Client: My target is tubulin-specific chaperone A from Rhizopus, and the site is a largely helical surface. The binder is an antibody Fv.

Target: MPSRKTLKSCQDQLQKVKELAEELSHKQYSQKDVHKLQQKLHHIDAQYKEGIIDDRNVNDPTDDPYEHEGQAQLAEDLSATHDMLTKMLANTD

Starting Fv: VH: EVQLVQSGAEVKKPGSSVKVSCKASGYTFPSNLIHWVRQAPGQGLEWIGYINLSDGDTKYAQKFQGRVTLTSDKSTSTAYMELSSLRSEDTAVYYCARQGLYYPTLEVWGQGTTVTVSS VL: DIQMTQSPSSLSASVGDRVTITCRASEHIDEFLSWYQQKPGKVPKLLIYNADSLAEGVPSRFSGSGSGTDFTLTISSLQPEDVATYYCQHYEKLRFTFGQGTRLEIK

Folding the sequences together gives this model.
Amino acid sequence: MPSRKTLKSCQDQLQKVKELAEELSHKQYSQKDVHKLQQKLHHIDAQYKEGIIDDRNVNDPTDDPYEHEGQAQLAEDLSATHDMLTKMLANTD
Amino acid sequence: EVQLVQSGAEVKKPGSSVKVSCKASGYTFPSNLIHWVRQAPGQGLEWIGYINLSDGDTKYAQKFQGRVTLTSDKSTSTAYMELSSLRSEDTAVYYCARQGLYYPTLEVWGQGTTVTVSS
Amino acid sequence: DIQMTQSPSSLSASVGDRVTITCRASEHIDEFLSWYQQKPGKVPKLLIYNADSLAEGVPSRFSGSGSGTDFTLTISSLQPEDVATYYCQHYEKLRFTFGQGTRLEIK
Repeated sequence: MPSRKTLKSCQDQLQKVKELAEELSHKQYSQKDVHKLQQKLHHIDAQYKEGIIDDRNVNDPTDDPYEHEGQAQLAEDLSATHDMLTKMLANTD
Repeated sequence: EVQLVQSGAEVKKPGSSVKVSCKASGYTFPSNLIHWVRQAPGQGLEWIGYINLSDGDTKYAQKFQGRVTLTSDKSTSTAYMELSSLRSEDTAVYYCARQGLYYPTLEVWGQGTTVTVSS
Repeated sequence: DIQMTQSPSSLSASVGDRVTITCRASEHIDEFLSWYQQKPGKVPKLLIYNADSLAEGVPSRFSGSGSGTDFTLTISSLQPEDVATYYCQHYEKLRFTFGQGTRLEIK
């Protein structure tokens, strides 16, 4: 399980990527512009996975219940952000 | 870990259609784009198209436009490829593949579905 | 659709040889090209993306170069396990085309 601090950091970085993607989507952008955002998202995914890997007891009953809810929300947000960038990439013409 | 499991081999007659399924499974489904690629015996890889499992959006290679239809069932994480008006030259192994999250690369491949078209 | 032409169509080389395979695109595709390896009886495996970036877990003897229309895959010191067919693929703007493949054998 990622720590509360790690989860918060990932959420903050993801919010920034979402803001940058939204700003970019209203401009004329290139495939390279979208790839830069995808690389930032890759970094967030890696940080999140490292936090999960470091937590040997993912089913610990003493886990912070907000961490479980926050993990699900972060996973949904990551998936949605990946999909948004993919659609932007498809429309770079 | 994401896996792609395809439906079994098909033997078809010319002029008919075939529908191949590709079920995505694993702990997290990180990419919504499923691609279809075929390989005729002794031949190279040929891209057919992709479908976005999240909204059903598709893109097809020009060669297959009009003969192939990609569909999906979001509730079962399953993609489908239907190829119509089959000819003997459509005999091939048909692969599904998942696009990578960070680059449009084909990272995870299904086991392949052999489609044989003969009289 | 963009055409991708590989050369040679096949080649034989000895263990330890430097092997070079080329791929030419019919249109400018920047660096949006990948290389795949398909060993006999196996599904394809990604080797190189963005023309020159090594995929995770791929041995460092593999390298890629090029941009625009001309691209090269190099194996610096051929190993017996490198017997495969190699494919280039462009992916600009989520449009995909494979080259016809290069079959590599060991002498």

Consultant: All structures and outcomes here are computed rather than measured, each effect coming from a comparison of predicted interfaces. H: and L: mark the binder's heavy and light chains, unprefixed residues are the target's, and numbering is sequential along each chain. Each mutant faces the baseline, the best design so far.

Client: Does swapping H:Tyr102 to Val, H:Tyr103 to Trp, L:Lys93 to Leu and L:Leu94 to Pro weaken or strengthen the grip?

Consultant: It weakens the predicted grip, so the start remains the baseline. These swaps alter CDR-H3 and CDR-L3, but neither design docks convincingly, so contacts cannot explain the difference.

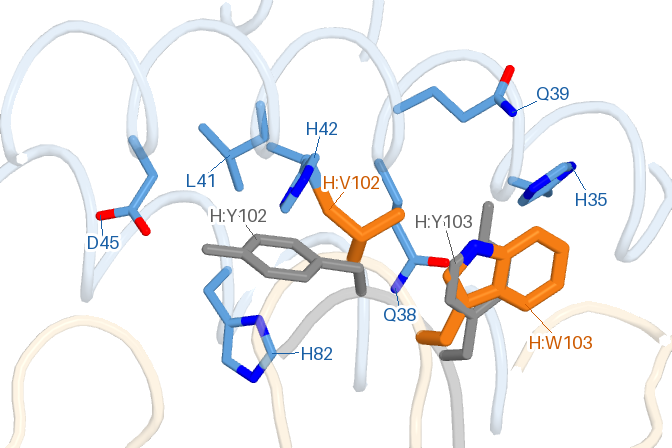
H:Tyr102 to Val and H:Tyr103 to Trp, with old side chains gray, new ones orange, and target residues including His35, Gln38 and His42 blue. In every panel, a dashed line is a polar contact in that particular model; the text goes by what most predictions agree on, which may be fewer bonds.

Client: Should H:Gln99 to Asn go into affinity maturation?

Consultant: Yes, it greatly boosts predicted binding and becomes the baseline. The Fv now takes up a definite position, although this CDR-H3 residue makes no lasting target contact. The shorter amide may help indirectly, by letting the loop settle.

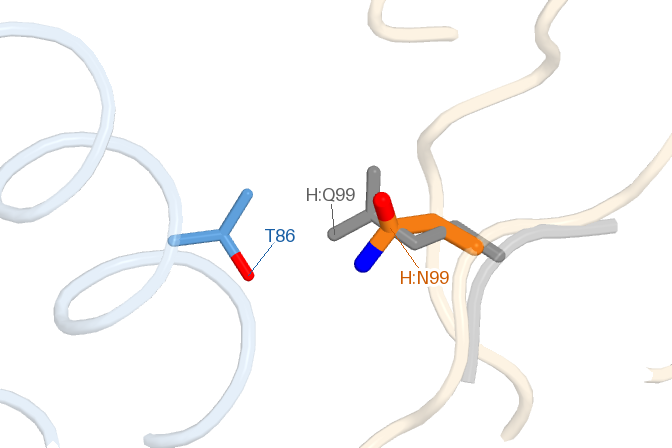
H:Gln99 to Asn, with target Thr86.

Client: Does H:Phe29 to Met tend to improve or spoil binding?

Consultant: It spoils predicted binding badly. In CDR-H1, the ring rests against Asp45, Tyr48 and Leu78, and Met gives up Tyr48. Elsewhere H:Tyr102 gains Leu41, while L:Tyr91 loses Gln31. In this baseline, a flexible chain seems a poor substitute for the broad ring.

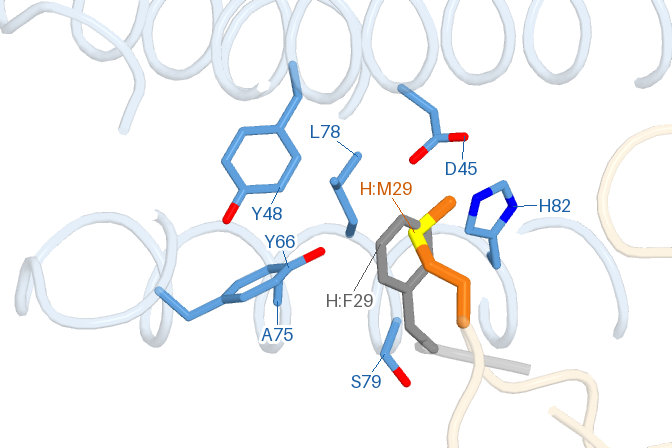
H:Phe29 to Met, with target Asp45, Tyr48 and Leu78.

Client: Is the binder improved by H:Asn52 to Glu?

Consultant: It appears not; modelled binding worsens sharply. This CDR-H2 Asn hydrogen-bonds to Asp83, and the mutant has no reliable placement. With the loops as they sit here, Glu may bring its negative charge too near that acid.

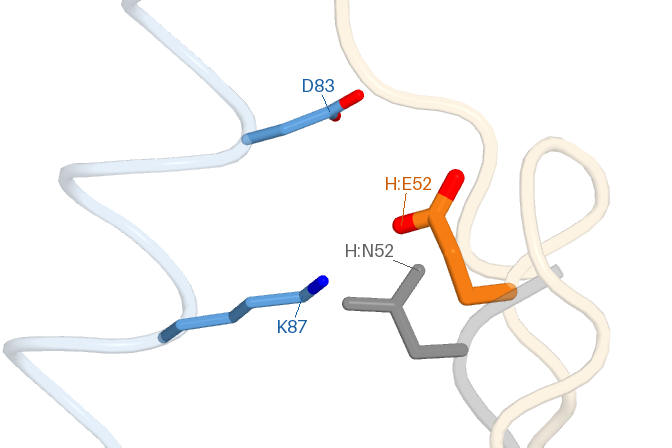
H:Asn52 to Glu, with target Asp83 and Lys87.

Client: Should I worry that L:Lys93 to Asp might wreck binding?

Consultant: Yes, binding is predicted to worsen greatly. This CDR-L3 Lys makes a backbone hydrogen bond to Gln31 and a salt bridge with the target's Asp93. Reversing the charge probably turns attraction into repulsion, and the docking becomes uncertain.

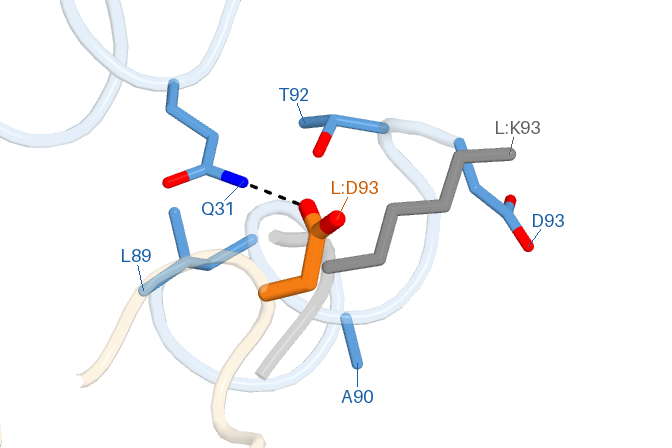
L:Lys93 to Asp, with target Gln31 and Asp93.

Client: Do H:Ser54 to Tyr, H:Tyr103 to His, L:Asp30 to Tyr and L:Lys93 to Thr together weaken or strengthen the grip?

Consultant: They weaken the predicted grip severely. In the baseline, H:Ser54 hydrogen-bonds to Asp83, H:Tyr103 lies against His35, and L:Asp30 and L:Lys93 form salt bridges with target Lys32 and Asp93 respectively. The mutant finds no clear position. Removing those charges is a plausible cause, but no single swap can be blamed.

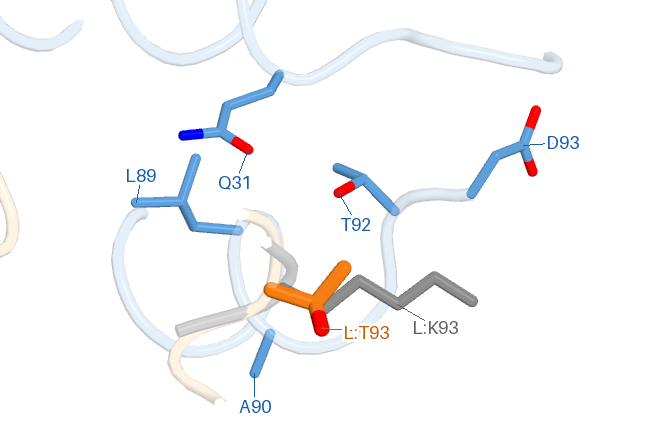
L:Lys93 to Thr, with target Gln31, Thr92 and Asp93.

Client: Does L:Phe32 to Tyr belong in affinity maturation?

Consultant: No, it strongly undermines modelled binding. This CDR-L1 ring sits against Gln31 and Lys32, and with Tyr the complex is no longer well defined. Perhaps the added hydroxyl lacks room or a hydrogen-bond partner.

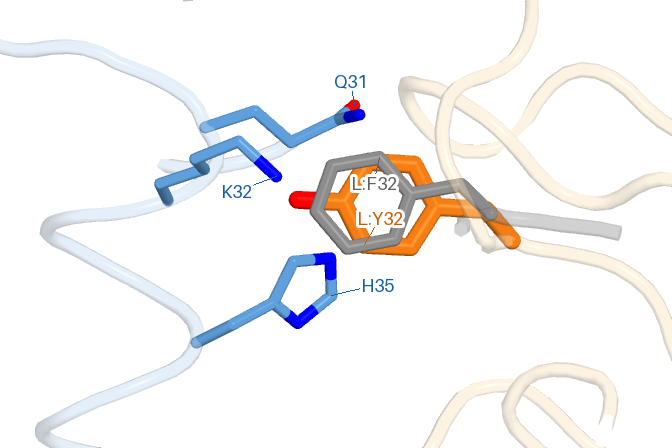
L:Phe32 to Tyr, with target Gln31, Lys32 and His35.

Client: Would H:Leu101 to Ile improve or spoil binding?

Consultant: It is expected to spoil it badly. This CDR-H3 Leu leans on His82 and hydrogen-bonds to it through the backbone, while the mutant cannot be placed reliably. Ile is similarly hydrophobic, but branches closer to the backbone, so shape may matter here.

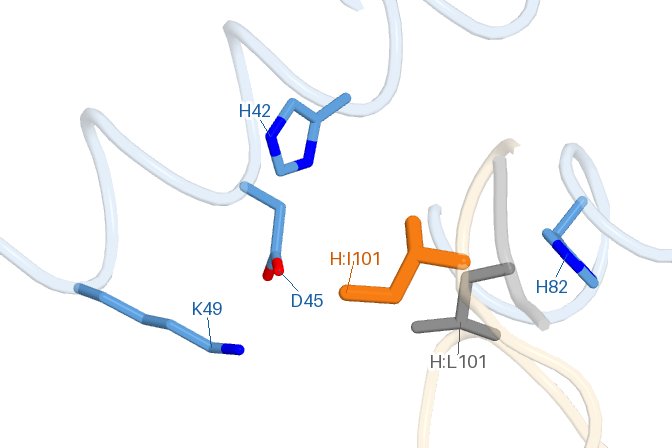
H:Leu101 to Ile, with target His42 and His82.

Client: Is the binder improved by H:Tyr103 to Gly?

Consultant: It appears not; predicted binding falls steeply. The ring that covers His35 is gone, and so is any convincing docking. Gly offers no packing surface and may also loosen CDR-H3.

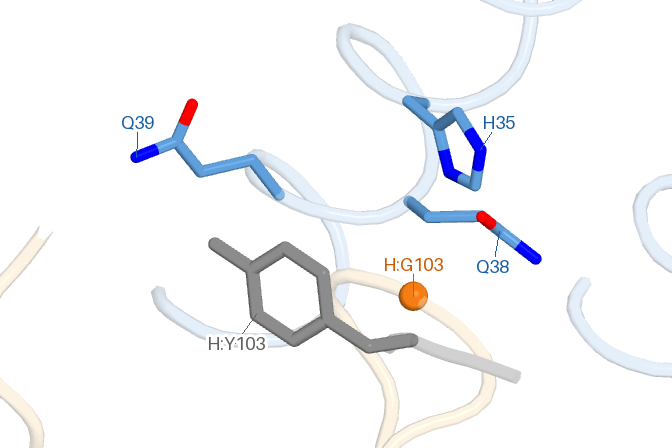
H:Tyr103 to Gly, with target His35, Gln38 and Gln39.

Client: I'm worried H:Leu101 to Gln might wreck binding. Should I be?

Consultant: Yes, binding is predicted to be far worse. A polar amide replaces the hydrocarbon against His82, and the Fv's position becomes unclear. Together with the Ile result, this suggests that both Leu's shape and its nonpolar character count.

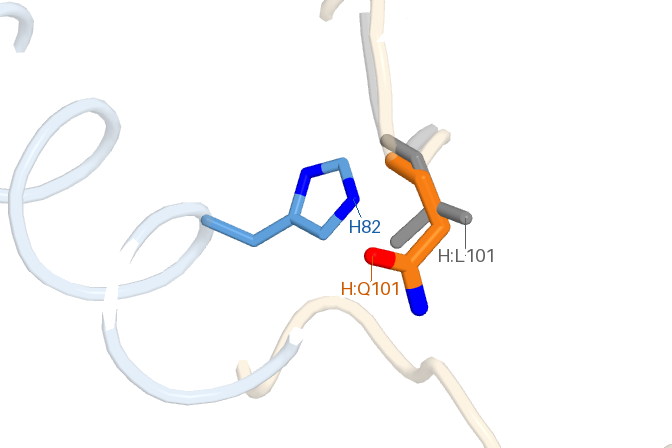
H:Leu101 to Gln, with target His82.

Client: Do H:Phe29 to Met, H:Pro30 to Gln, H:Gly100 to Leu and L:Glu92 to Ser together weaken or strengthen the grip?

Consultant: They strengthen the predicted grip, and all four enter the baseline. H:Gln30 makes a backbone hydrogen bond to His82, where Pro has no stable contact. L:Ser92 hydrogen-bonds to Gln31, which Glu only grazes. H:Met29 loses the ring's packing and just brushes Ser79, while neither H:Gly100 nor H:Leu100 holds a target contact.

Elsewhere, H:Asp55 meets Lys87, and H:Tyr102 trades its hydrogen bond to Asp45 for a backbone bond to Gln38 and packing against Leu41. H:Leu101 stops packing against His82, and L:Tyr91 against Gln31. Since Met alone is harmful, its companions probably offset or accommodate it, but none can be singled out.

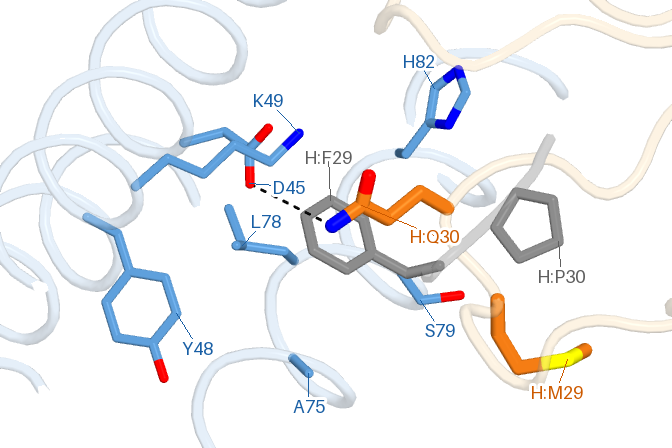
H:Phe29 to Met and H:Pro30 to Gln, with target Asp45, Leu78, Ser79 and His82.

Client: Should H:Gln30 to Thr, H:Thr105 to Pro, L:Phe32 to Tyr and L:Ser92 to Tyr go into affinity maturation?

Consultant: No, together they greatly undermine predicted binding. The mutant lacks a dependable docking, so the H:Gln30 bond to His82, the L:Ser92 bond to Gln31 and the L:Phe32 packing against Gln31, Lys32 and His35 cannot be traced. H:Thr105 has no regular contact, though Pro could distort CDR-H3. L:Phe32 to Tyr hurts alone in the earlier baseline and may contribute.

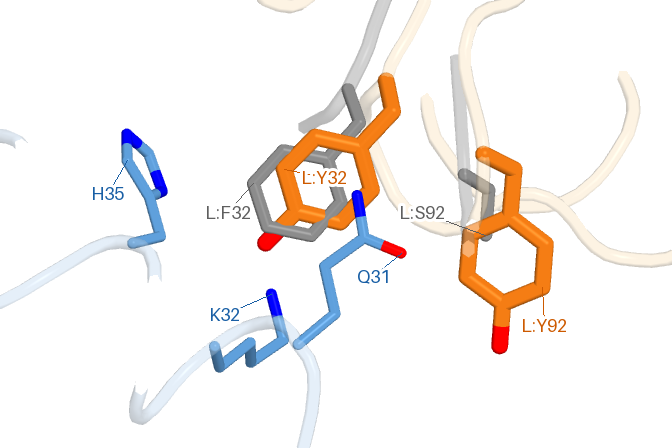
L:Phe32 to Tyr and L:Ser92 to Tyr, with target Gln31, Lys32 and His35.

Client: Does H:Tyr103 to Thr tend to improve or spoil binding?

Consultant: It tends to spoil modelled binding. Tyr now spreads across His35, Gln38, Gln39 and His42, and hydrogen-bonds to His42. Thr merely skims Gln38, apparently too short to span that patch. L:Asp30 and L:Ser92 also lose their hydrogen bonds to Gln31, although L:Tyr91 gains a backbone bond to it.

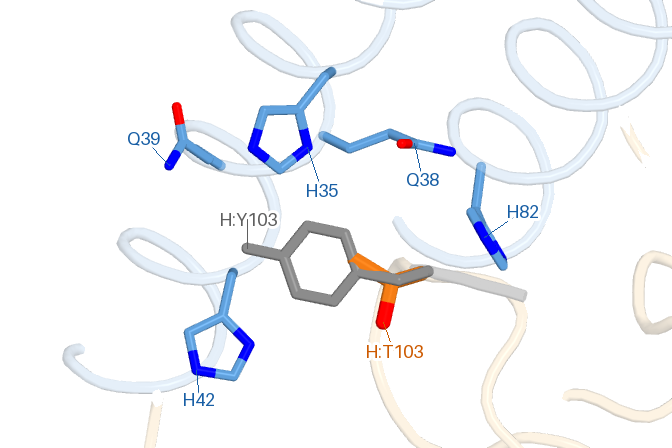
H:Tyr103 to Thr, with target His35, Gln38, Gln39 and His42.

Client: Is the binder improved by L:Leu94 to Ile?

Consultant: It appears not; computed binding is much worse. In CDR-L3, Leu nestles against Leu89 and Ala90, whereas Ile meets Thr86 and Leu89. H:Asp55 also loses Lys87, and L:Asp30 its hydrogen bond to Gln31. The different branching may nudge the whole Fv.

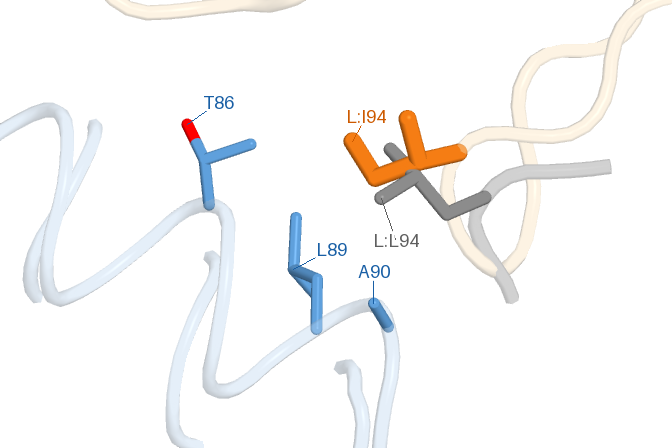
L:Leu94 to Ile, with target Thr86, Leu89 and Ala90.

Client: Should I worry about combining H:Leu101 to Gly, L:Tyr49 to Arg, L:Asn50 to His and L:Ser92 to Asp?

Consultant: Yes, binding is predicted to drop sharply. In the baseline, H:Leu101 rests on His42, which the framework's L:Tyr49 lightly touches. L:Asn50 in CDR-L2 lies against His35, and L:Ser92 bonds to Gln31. The mutant has no settled position. Losing Leu could matter, given the other swaps there, but the effects are inseparable.

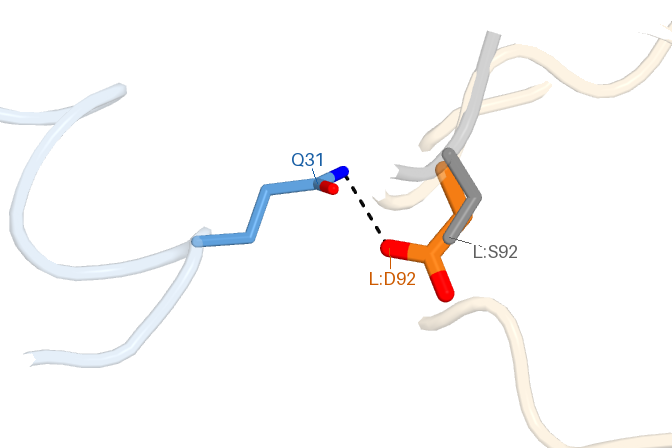
L:Ser92 to Asp, with target Gln31.

Client: On the present baseline, does H:Asn52 to Glu weaken or strengthen the grip?

Consultant: It strengthens the predicted grip and is kept. Asn's hydrogen bond to Asp83 gives way to a salt bridge with Lys87. H:Asp57 also pairs with Lys87, and H:Asn32 gains packing against His82 and a hydrogen bond to Thr86. Lost are the H:Ser54 bond to Asp83 and the packing of H:Leu33 against Thr86 and H:Asp55 against Lys87.

The same swap is very harmful in the earlier baseline. The four swaps adopted in between may reposition the loops so that Glu can reach Lys87 while avoiding Asp83.

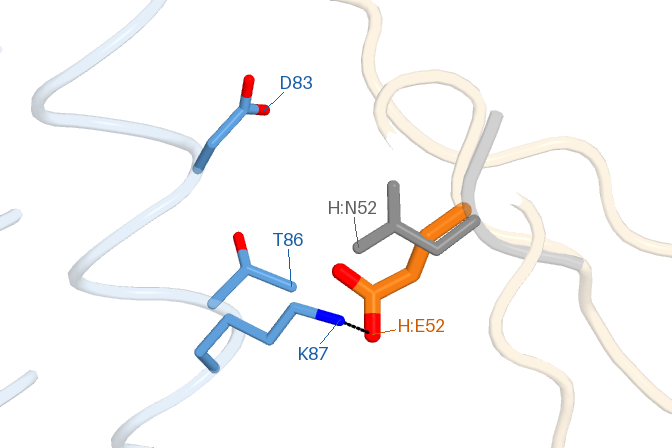
H:Asn52 to Glu, with target Asp83, Thr86 and Lys87.

Client: Which design is best overall?

Consultant: That one, with a confidently modelled interface and far better predicted binding than the start. It carries H:Phe29 to Met, H:Pro30 to Gln, H:Asn52 to Glu, H:Gln99 to Asn, H:Gly100 to Leu and L:Glu92 to Ser.

Final Fv: VH: EVQLVQSGAEVKKPGSSVKVSCKASGYTMQSNLIHWVRQAPGQGLEWIGYIELSDGDTKYAQKFQGRVTLTSDKSTSTAYMELSSLRSEDTAVYYCARNLLYYPTLEVWGQGTTVTVSS VL: DIQMTQSPSSLSASVGDRVTITCRASEHIDEFLSWYQQKPGKVPKLLIYNADSLAEGVPSRFSGSGSGTDFTLTISSLQPEDVATYYCQHYSKLRFTFGQGTRLEIK

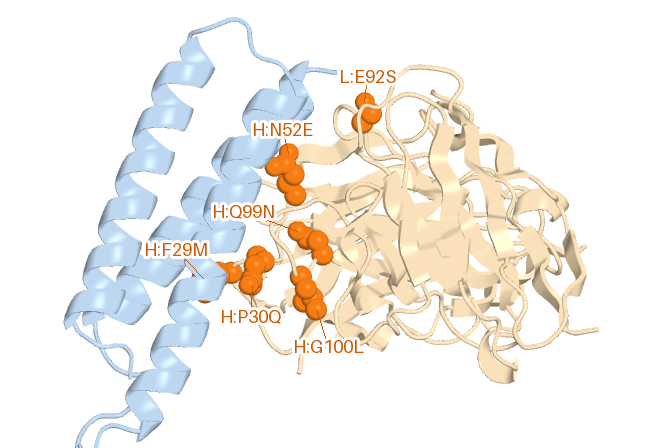
The whole final complex, with the target pale blue, the binder pale orange and side chains that differ from the start as orange spheres.

Client: What does this target want from a binder?

Consultant: The predictions favor large aromatics in CDR-H3: H:Tyr103 across His35, Gln38, Gln39 and His42, and H:Tyr102 against Leu41, His42, Asp45 and His82. They favor precisely shaped nonpolar groups, with H:Leu101 on His42, L:Leu94 on Thr86, Leu89 and Ala90, and L:Phe32 on Gln31, Lys32 and His35.

They also favor complementary charges: H:Glu52, H:Asp55 and H:Asp57 around Lys87, L:Glu31 at Lys32, and L:Lys93 and L:Arg95 by target Asp93. Polar residues supply hydrogen bonds, from H:Gln30 to Asp45 and His82, H:Asn32 to Asp83 and Thr86, and L:Asp30 and L:Ser92 to Gln31. H:Asn99 matters greatly without a steady contact of its own.

The predictions argue against shrinking H:Tyr103, making L:Lys93 acidic, adding a hydroxyl to L:Phe32, or replacing either contacting leucine with Ile. H:Met29 and H:Glu52 each hurt when introduced alone into the earlier baseline, so they are favored only alongside the other retained swaps.